# An antibody Fv against ketohydroxyglutarate aldolase

The target is ketohydroxyglutarate aldolase from Actinomycetes, possibly one domain of it.

Target sequence: MTEPVTVTVDDDGLARLPEVVAALEAAGMRVERVLAAIGAVTGTAAPDAIGDLRAVAGVDGVEPASAPFRLPPPDSDVQ

Starting design, heavy chain (HC) and light chain (LC): VH: QVQLQHSGGGLEQPGGSLRISCAASGFNFNEGFMSWVRQAPGKGLQWVSTILLRGGSTHYADSVRGRFTVSRDTSKNMVYLQMNSLRVEDTALYYCVKGEGEFEFWGQGTLVTVSS VL: DIQMTQSPATLSVSPGETVTLSCRASQSILGVLAWYRHKAGQAPMILVSGASTRASGAPARFSGSGYGTEFTLTITSLQSEDFAVYYCLQSFALPYTFGQGTKVEVK

Predicted structure:
């Protein structure tokens, strides 16, 4: 069974986002929406594929529907 | 409610510099992005630059890379475009844009004119 | 760079008509396409996001469709404020690129 997932990409991934999206699809993600300006890709994947999605070059994180979506604040260095 | 207020703009000579600004309110300044989009007289819309508000990373169109710098001041909810080494083809109405994924909220624009 | 090509360049129509505008991407952008109406002297207004989702505040007469490389915007029963220039934008791959615009003008 597939579940909703959100993938975040790093700056290298954003610069090569079409390649990252293609790799996510090859790793088993059905890509539904790409929010390229903020580096987010959403869709569905089987729970077994989550580890493979995290391994795609340029991926910063993978959050399934059972986990809240969070990103670090831009000023985390000044805590 | 998102509101975008432009300031700056004006006339410069080629080779000159100008900074334009956009004050944003009505959203969390740690989410999404701000972009600059311009329209030269009689031309279409052209993307200029984007700053990601979460991480502060920046991206530029090739035509402005190395000459323009987009930046932000999160304490004042401001986004800036520093335009150096201005050229006549930089003459345009410059819009600031806020979005989460698409270019959703647009300011009214500020005019930059570059001529001898 | 992904080139966005809009057609027609100009469309002369009467109020109340239904029109379809086209936008073609030089390579797949999936559904990462937005449509804008731009009236002179005003900021562009988003009409459609994600190729087919009508934007909040956009009139119901606007609808979008498409996926991959071919996209359309349909405007049913044109109103006076719809005589404007329409742009498509891909925000899938840097650099982000607009189509050259379709001018919709009164016949």
């Amino acid at each position: 069974m597939t579940e909703p997932v959100t993938v975040t990409v790093d700056d290298d991934g954003l610069a090569r986002l079409p390649e990252v999206v293609a790799a996510l699809e090859a790793a088993g993600m059905r890509v539904e929406r790409v929010l390229a300006a903020i580096g987010a890709v959403t869709g569905t994947a089987a729970p077994d594929a989550i580890g493979d999605l995290r391994a795609v070059a340029g991926v910063d994180g993978v959050e399934p529907a059972s986990a809240p979506f969070r990103l670090p604040p831009p000023d985390s260095d000044v805590q | 409610q998102v509101q975008l207020q432009h300031s700056g703009g004006g006339l410069e000579q080629p080779g000159g510099s100008l900074r334009i600004s956009c004050a944003a309110s009505g959203f969390n300044f740690n989410e999404g992005f701000m972009s600059w989009v311009r329209q030269a007289p009689g031309k279409g819309l052209q993307w200029v630059s984007t700053i990601l508000l979460r991480g502060g990373s920046t991206h530029y169109a090739d035509s402005v890379r190395g000459r323009f710098t987009v930046s932000r001041d999160t304490s004042k909810n401001m986004v800036y475009l520093q335009m150096n080494s201005l050229r006549v083809e930089d003459t345009a109405l410059y819009y600031c844009v806020k979005g989460e994924g698409e270019f959703e909220f647009w300011g009214q624009g500020t005019l930059v004119t570059v001529s001898s | 760079d992904i080139q966005m090509t809009q057609s027609p360049a100009t469309l002369s129509v009467s109020p109340g008509e239904t029109v379809t505008l086209s936008c073609r991407a030089s390579q797949s952008i999936l559904g990462v396409l937005a449509w804008y109406r731009h009236k002179a002297g005003q900021a562009p207004m988003i009409l459609v996001s994600g190729a087919s989702t009508r934007a909040s505040g956009a009139p119901a007469r606007f609808s979008g469709s498409g996926y991959g490389t071919e996209f359309t915007l349909t405007i049913t029963s044109l109103q006076s404020e719809d005589f404007a220039v329409y742009y498509c934008l891909q925000s899938f791959a840097l650099p982000y690129t607009f189509g050259q615009g379709t001018k919709v003008e009164v016949k």

Every structure and every outcome here comes from a structure prediction model; no assay has measured binding. Each chain is numbered sequentially from its first residue, and residues without an HC or LC tag belong to the target.

## CDR-H1 and CDR-L1

Q: The starting design is the first incumbent. Two edits are made together: HC F33→Y in CDR-H1 and LC V32→S in CDR-L1. How does the double mutant fare?

A: It is favored by the calculation and becomes the incumbent. HC F33 packs against A37; as tyrosine it packs against I38 instead. LC V32 rests on V34, while S32 lies against R33 and its side chain hydrogen-bonds to the backbone of V34. The pose shifts too, bringing a salt bridge between HC E102 and R33, and LC F92 loses its packing on P18. Serine's polarity probably suits an exposed strand backbone better than valine does, but this mutant cannot divide the credit between its edits.

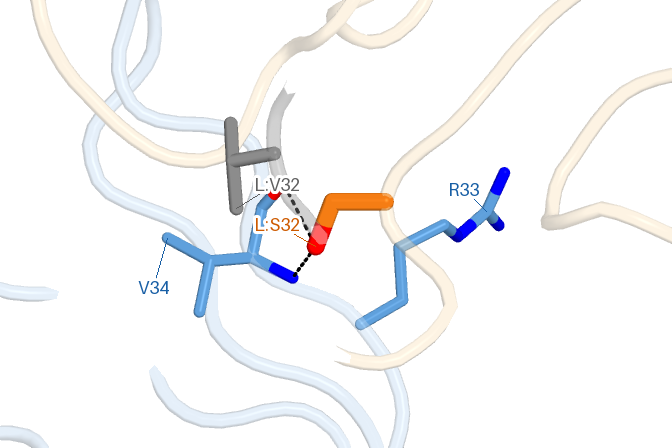
Close-up of LC V32→S beside target residues R33 and V34, with the old side chain gray, the new one orange and the target blue. Only one of the repeated predictions is pictured each time, with dashes for its possible hydrogen bonds; a bond that most other predictions lack is treated as absent in the text.

## CDR-H2 and the light-chain framework

Q: HC H59→Y in CDR-H2 is paired with LC S49→N in the framework. What happens?

A: The pair is strongly disfavored by the calculation, so the incumbent stays. HC H59 makes only light contact with L14 and A37, and LC S49 grazes R33. With both replaced, the model no longer settles on a reliable placement, leaving no new contacts to read. Both new side chains are larger than the old, so crowding is a possible cause, though which edit matters is unknown.

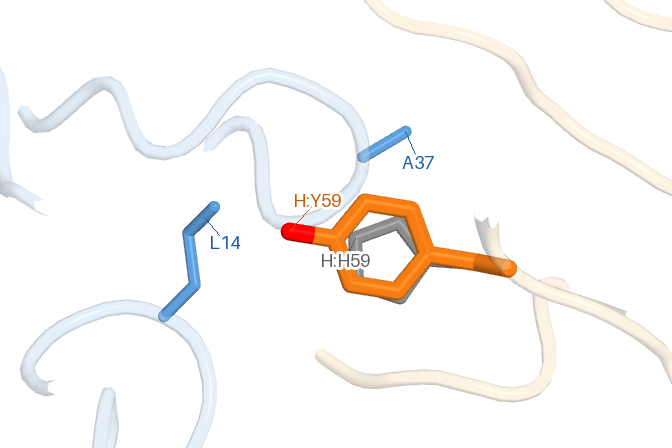
Close-up of HC H59→Y near target residues L14 and A37, with the variant laid onto the earlier design's pose.

Q: HC L52→Q, also in CDR-H2, is made alone. Is the polar side chain accepted?

A: Yes, it is favored by the calculation, and Q52 joins the incumbent. L52 packs on I38, whereas Q52 holds no lasting contact with the target. The pose shifts, and LC Y96 gives up a side-chain hydrogen bond to the backbone of A36. On paper the mutant only loses contacts, so they do not explain the gain. What the edit does show is that a greasy side chain is not required here.

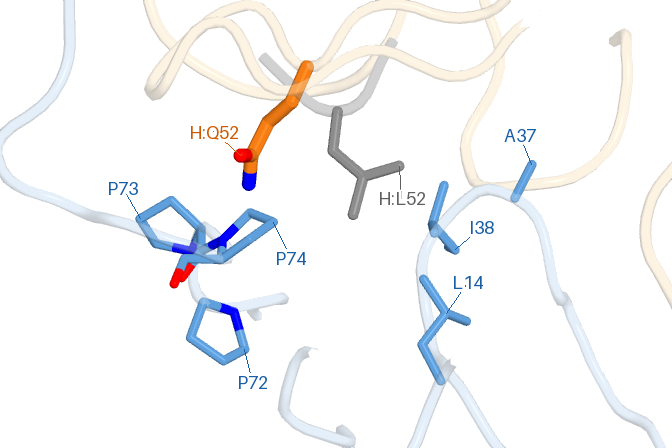
Close-up of HC L52→Q with target residues L14, A37, I38, P72, P73 and P74.

## CDR-H1, CDR-H2 and CDR-L3 around the A36–I38 loop

Q: HC Y33→M in CDR-H1 comes with LC L94→Y in CDR-L3. Does the exchange of an aromatic on one chain for an aromatic on the other hold up?

A: This double mutant is strongly disfavored by the calculation and is dropped. In the incumbent, HC Y33 packs on I38 and LC L94 on A37, so both edits fall on side chains that touch the same target loop. The model finds no dependable pose for the new pair. Methionine lacks tyrosine's ring and hydroxyl, and tyrosine is bulkier than leucine; either change could hurt, and the pair does not say which does.

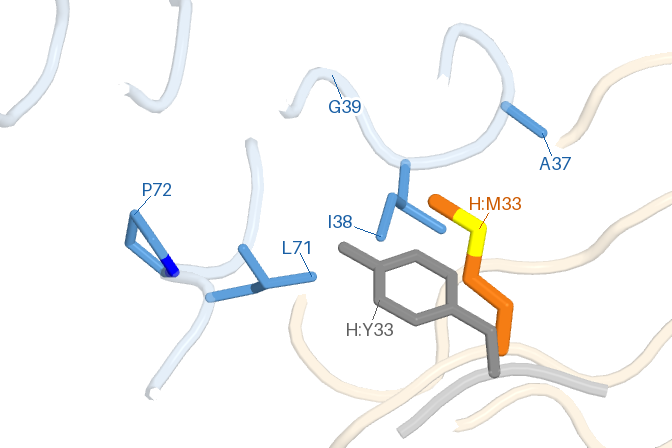
Close-up of HC Y33→M with target residues A37, I38, G39, L71 and P72, with the variant laid onto the earlier design's pose.

Q: Two side chains are cut back to glycine: HC H59→G in CDR-H2 and LC S91→G in CDR-L3. Can the interface spare them?

A: Not together: the mutant is strongly disfavored by the calculation, and the incumbent is unchanged. HC H59 touches L14 and A37 only lightly. LC S91 does more, since its side chain hydrogen-bonds to the backbone of V34 and packs on L35, while its own backbone pairs with that of A36. Glycine has no side chain to make the first two contacts, which may be why the predicted complex loses its definition, though H59→G could contribute.

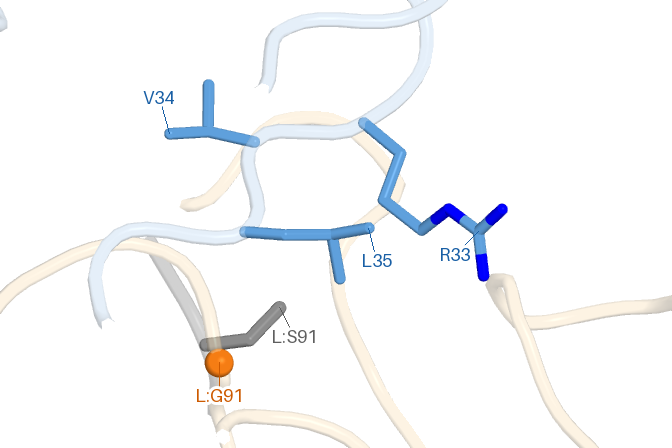
Close-up of LC S91→G with target residues R33, V34 and L35, with the variant laid onto the earlier design's pose.

Q: HC Y33→L in CDR-H1 is combined with LC Y96→F in CDR-L3. Each edit removes a tyrosine hydroxyl. What is the result?

A: The calculation strongly disfavors the pair, and both tyrosines stay. HC Y33 packs on I38. LC Y96 packs on A36 and A37, and its side chain hydrogen-bonds to the backbone of A37. Phenylalanine cannot make that hydrogen bond, a plausible cost, but leucine at HC 33 changes at the same moment. No trustworthy pose emerges to separate the two effects.

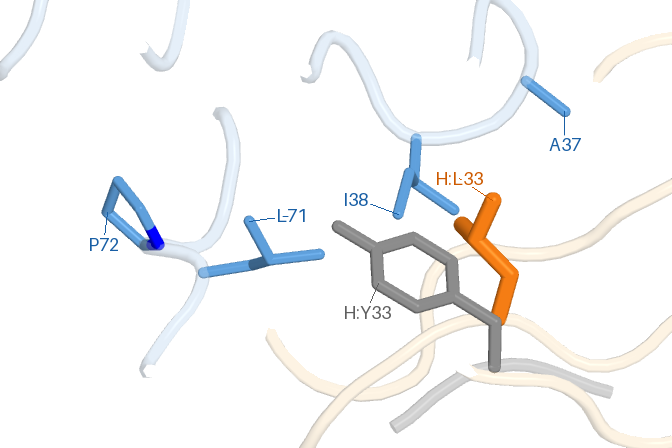
Close-up of HC Y33→L with target residues A37, I38, L71 and P72, with the variant laid onto the earlier design's pose.

## CDR-L1 along the V31–V34 strand

Q: LC L30→V, alone, trims a hydrophobic side chain in CDR-L1. Does the smaller one serve?

A: In this background it is strongly disfavored by the calculation, so L30 remains. L30 packs on V31, and with valine in its place the model offers no firm pose. Valine is still hydrophobic but smaller, so reduced packing is the likeliest reading.

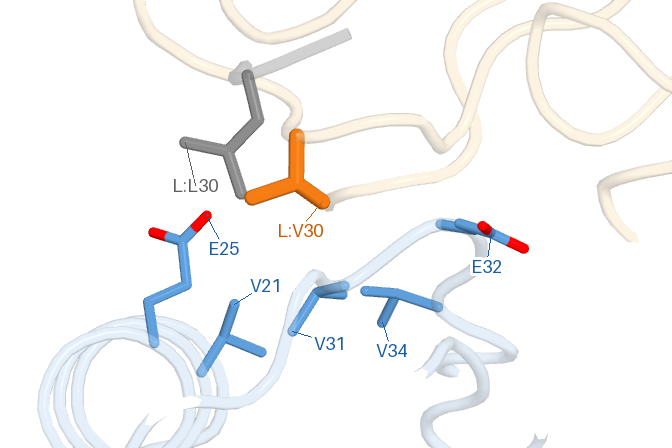
Close-up of LC L30→V with target residues V21, E25, V31, E32 and V34.

Q: LC S32→R, alone, puts a long, charged side chain in CDR-L1. How does it do?

A: It is strongly disfavored by the calculation, and S32 is kept. The serine side chain hydrogen-bonds to the backbone of V34 and packs against the same residue. Arginine is far larger and positively charged, and the target's own R33 is close by, so bulk, like charge or both may count against it. The model does not place this mutant with any confidence.

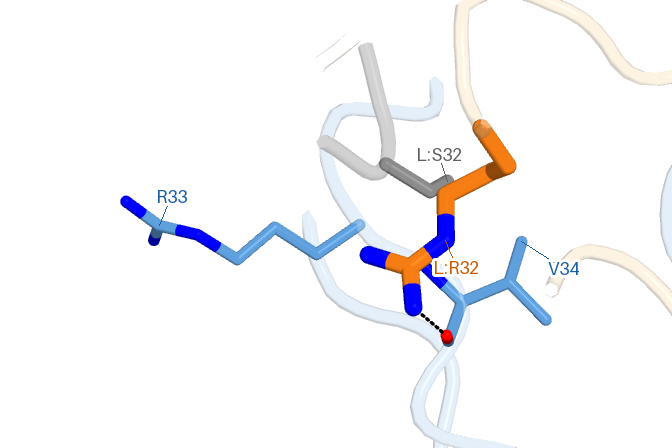
Close-up of LC S32→R with target residues R33 and V34.

## CDR-H1, CDR-H3 and neighboring loops

Q: HC Y33→L in CDR-H1 is joined by HC G101→Y in CDR-H3. Does an added aromatic on H3 make up for one removed from H1?

A: No; the double mutant is strongly disfavored by the calculation and set aside. Yet the listed contacts look healthy. L33 packs on A37 and I38, Y101 packs on R33 and L35 where G101 made only slight contact, and HC Q52 and H59 also gain contacts. The costs appear on the light chain after a shift in pose: G31 loses its backbone pairing with E32, and the side chains of S32 and Y67 lose their hydrogen bonds to the backbones of V34 and V31. Those losses probably outweigh the gains, whichever edit sets them off.

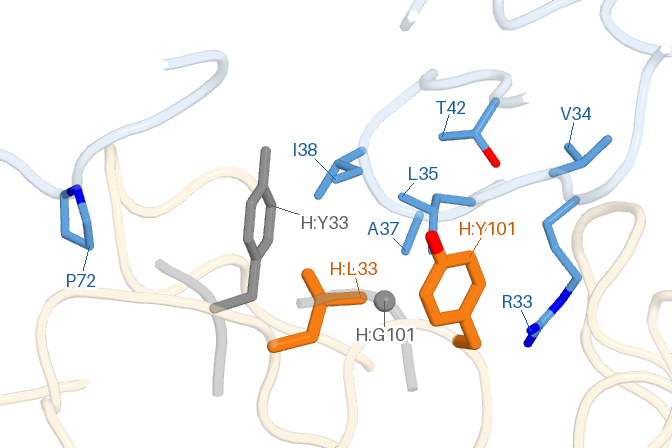
Close-up of HC Y33→L and HC G101→Y with target residues R33, V34, L35, A37, I38, T42 and P72.

Q: HC R54→P in CDR-H2 is paired with LC G31→A in CDR-L1. What does the model make of them?

A: They are strongly disfavored by the calculation, and the incumbent stands. HC R54 has no lasting target contact, while LC G31 shares a backbone-to-backbone hydrogen bond with E32. No reliable pose is found for the mutant. Alanine adds only a methyl group, but that could disturb a close backbone pairing; proline's rigidity in the other loop is an equally open explanation.

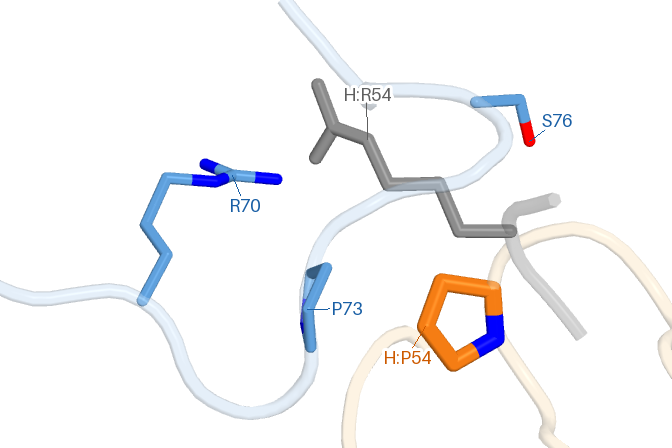
Close-up of HC R54→P with target residues R70, P73 and S76.

## CDR-L3, with CDR-L2 and CDR-H2 alongside

Q: LC L94→Y is now made alone in CDR-L3. Is tyrosine tolerated there?

A: It is strongly disfavored by the calculation, and L94 stays. Leucine packs on A37. Tyrosine appears in a different pose altogether, packing on the target's G51 and R54, with its side chain hydrogen-bonded to the backbone of G51. The larger, more polar residue probably does not fit the small site by A37. Since this edit fails by itself, the earlier pairing with HC Y33→M says little about methionine.

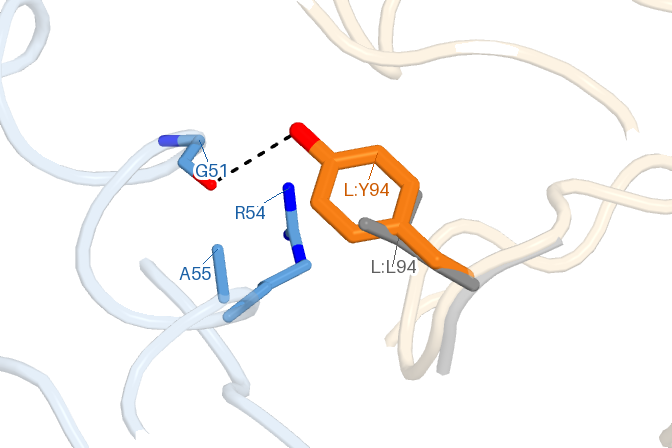
Close-up of LC L94→Y with target residues G51, R54 and A55, with the old binder laid onto the new pose.

Q: Two lysines go in on the light chain, G50→K in CDR-L2 and Y96→K in CDR-L3. Are the added charges welcome?

A: The pair is strongly disfavored by the calculation and discarded. G50 only brushes R33, whereas Y96 packs on A36 and A37 and hydrogen-bonds through its side chain to the backbone of A37. One lysine would sit near a positive arginine and the other against two alanines, both poor settings for a positive charge. The model gives no firm pose, so the share of each is unknown.

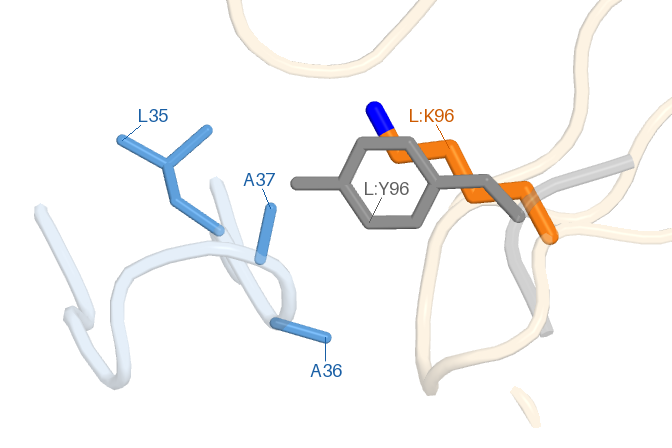
Close-up of LC Y96→K with target residues L35, A36 and A37.

Q: HC G56→S in CDR-H2 accompanies LC Y96→F in CDR-L3. Does phenylalanine do better with this partner?

A: No, the mutant is strongly disfavored by the calculation. HC G56 has no steady contact to lose. Y96 has its packing on A36 and A37 and its hydrogen bond to the backbone of A37, and phenylalanine cannot supply the latter. That loss is the more natural suspect, but Y96→F has again come with a companion, and no confident placement results.

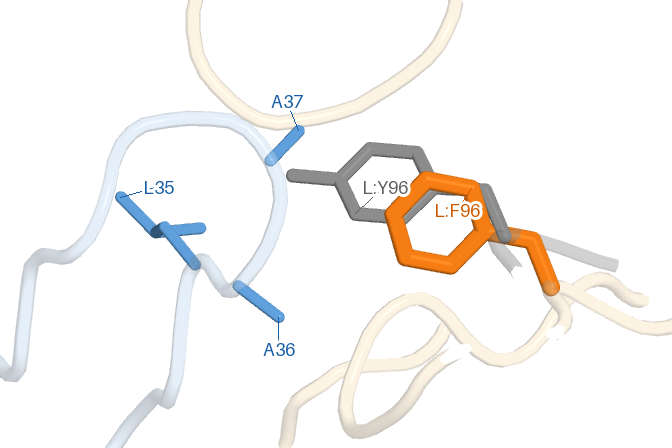
Close-up of LC Y96→F with target residues L35, A36 and A37.

Q: HC G55→K in CDR-H2 is tried with LC S91→V in CDR-L3. What changes?

A: The mutant is strongly disfavored by the calculation, so S91 and G55 are retained. HC 55 has no lasting contact before or after. V91 keeps the backbone pairing with A36 but loses serine's side-chain hydrogen bond to the backbone of V34 and its packing on L35, as the pose shifts. Valine cannot form that side-chain hydrogen bond, which probably matters, though the new lysine is not cleared.

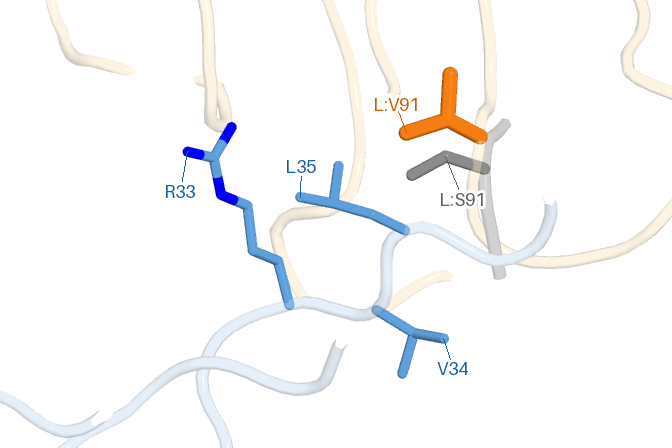
Close-up of LC S91→V with target residues R33, V34 and L35.

## CDR-L1 and CDR-L3, with the tip of CDR-H2

Q: LC S32→V, alone, restores the starting residue in CDR-L1. Does valine do as well in the present background?

A: It is strongly disfavored by the calculation, and serine holds its place. V32 packs on V31, E32 and R33, but in a different pose, and serine's hydrogen bond to the backbone of V34 is gone. More packing does not compensate, which suggests that a small polar side chain is what this spot needs.

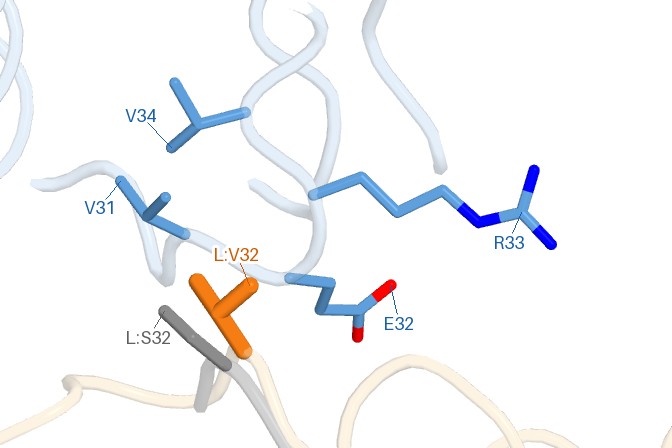
Close-up of LC S32→V with target residues V31, E32, R33 and V34, with the old binder laid onto the new pose.

Q: LC L30→V in CDR-L1 returns, this time with LC Y96→L in CDR-L3. Does the company change the verdict?

A: It does: the pair is favored by the calculation and becomes the incumbent. V30 lightly touches a stretch from V31 to V34 as well as E25, where L30 packed on V31. L96 only skims A36 and A37, without tyrosine's hydrogen bond. The pose shifts, but weaker contacts at both positions do not explain the improvement. As L30→V fails alone, the gain depends on Y96→L, either by itself or in combination with V30.

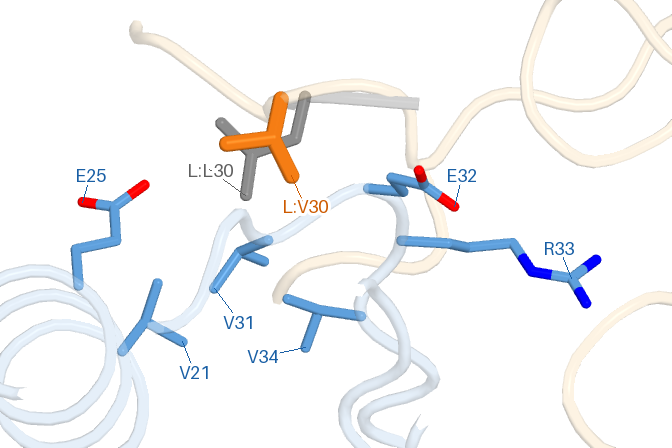
Close-up of LC L30→V with target residues V21, E25, V31, E32, R33 and V34.

Q: HC R54→K in CDR-H2 is coupled with LC L96→R in CDR-L3. Can a long charged residue replace the new leucine?

A: The double mutant is strongly disfavored by the calculation, and L96 stays. HC 54 makes no steady contact as either residue. R96 packs on A37 and Q79 and forms a hydrogen bond from its backbone to Q79; HC H59 and LC L94 also reach Q79, and HC E100 packs on I38. These added contacts do not account for the poor result. A positive charge beside the alanines may be costly, but the contacts alone cannot show it.

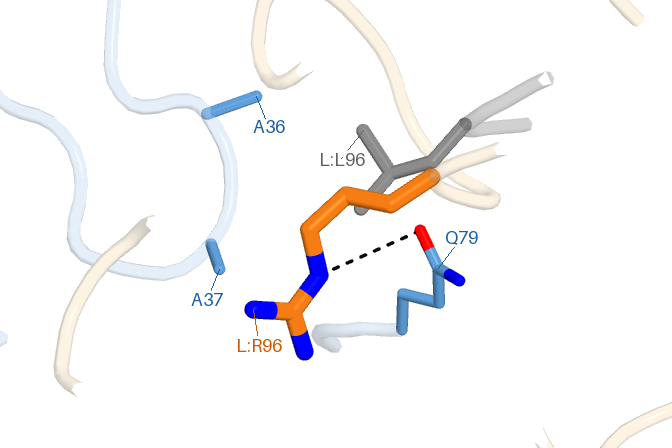
Close-up of LC L96→R with target residues A36, A37 and Q79.

## The complex as a whole

The last incumbent is the overall best, and the calculation strongly favors it over the start. It carries HC F33→Y and L52→Q, and LC L30→V, V32→S and Y96→L.

Final design: VH: QVQLQHSGGGLEQPGGSLRISCAASGFNFNEGYMSWVRQAPGKGLQWVSTIQLRGGSTHYADSVRGRFTVSRDTSKNMVYLQMNSLRVEDTALYYCVKGEGEFEFWGQGTLVTVSS VL: DIQMTQSPATLSVSPGETVTLSCRASQSIVGSLAWYRHKAGQAPMILVSGASTRASGAPARFSGSGYGTEFTLTITSLQSEDFAVYYCLQSFALPLTFGQGTKVEVK

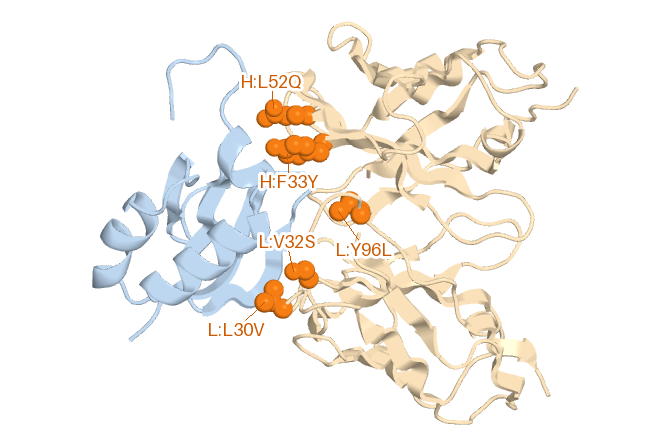
The whole final complex, with the target pale blue, the binder pale orange and the side chains that differ from the start shown as orange spheres.

## What this target wants from a binder

The predictions favor a light chain that follows the V31–A36 stretch through polar and backbone contacts. At LC 32 they want a small polar side chain: serine beats both valine and arginine when each is tried alone. LC S91 plays a similar part, and both replacements fail, though each had a partner. LC G31 pairs with the backbone of E32 and is best left alone, with the same caution.

Hydrophobic contacts complete the site. LC F92 packs on P18, V21 and V34. LC 94 wants leucine against A36 and A37, and tyrosine there fails alone. LC 30 and 96 should be considered together, since valine at 30 is favored only alongside leucine at 96. Lysine and arginine at 96 both fail in company, so positive charge there is a risk.

On the heavy chain, tyrosine at 33 packs on I38, and neither methionine nor leucine succeeds in its place, though never tested alone. E102 pairs its negative charge with R33 and deserves keeping. Glutamine is favored over leucine at 52 for reasons the contacts do not reveal. HC 54, 55 and 56 make no steady contact, and their edits were always paired, so their preferences remain open.

Above all, extra contacts are a poor guide by themselves: several disfavored mutants gain packing while losing the light chain's hydrogen bonds to the strand.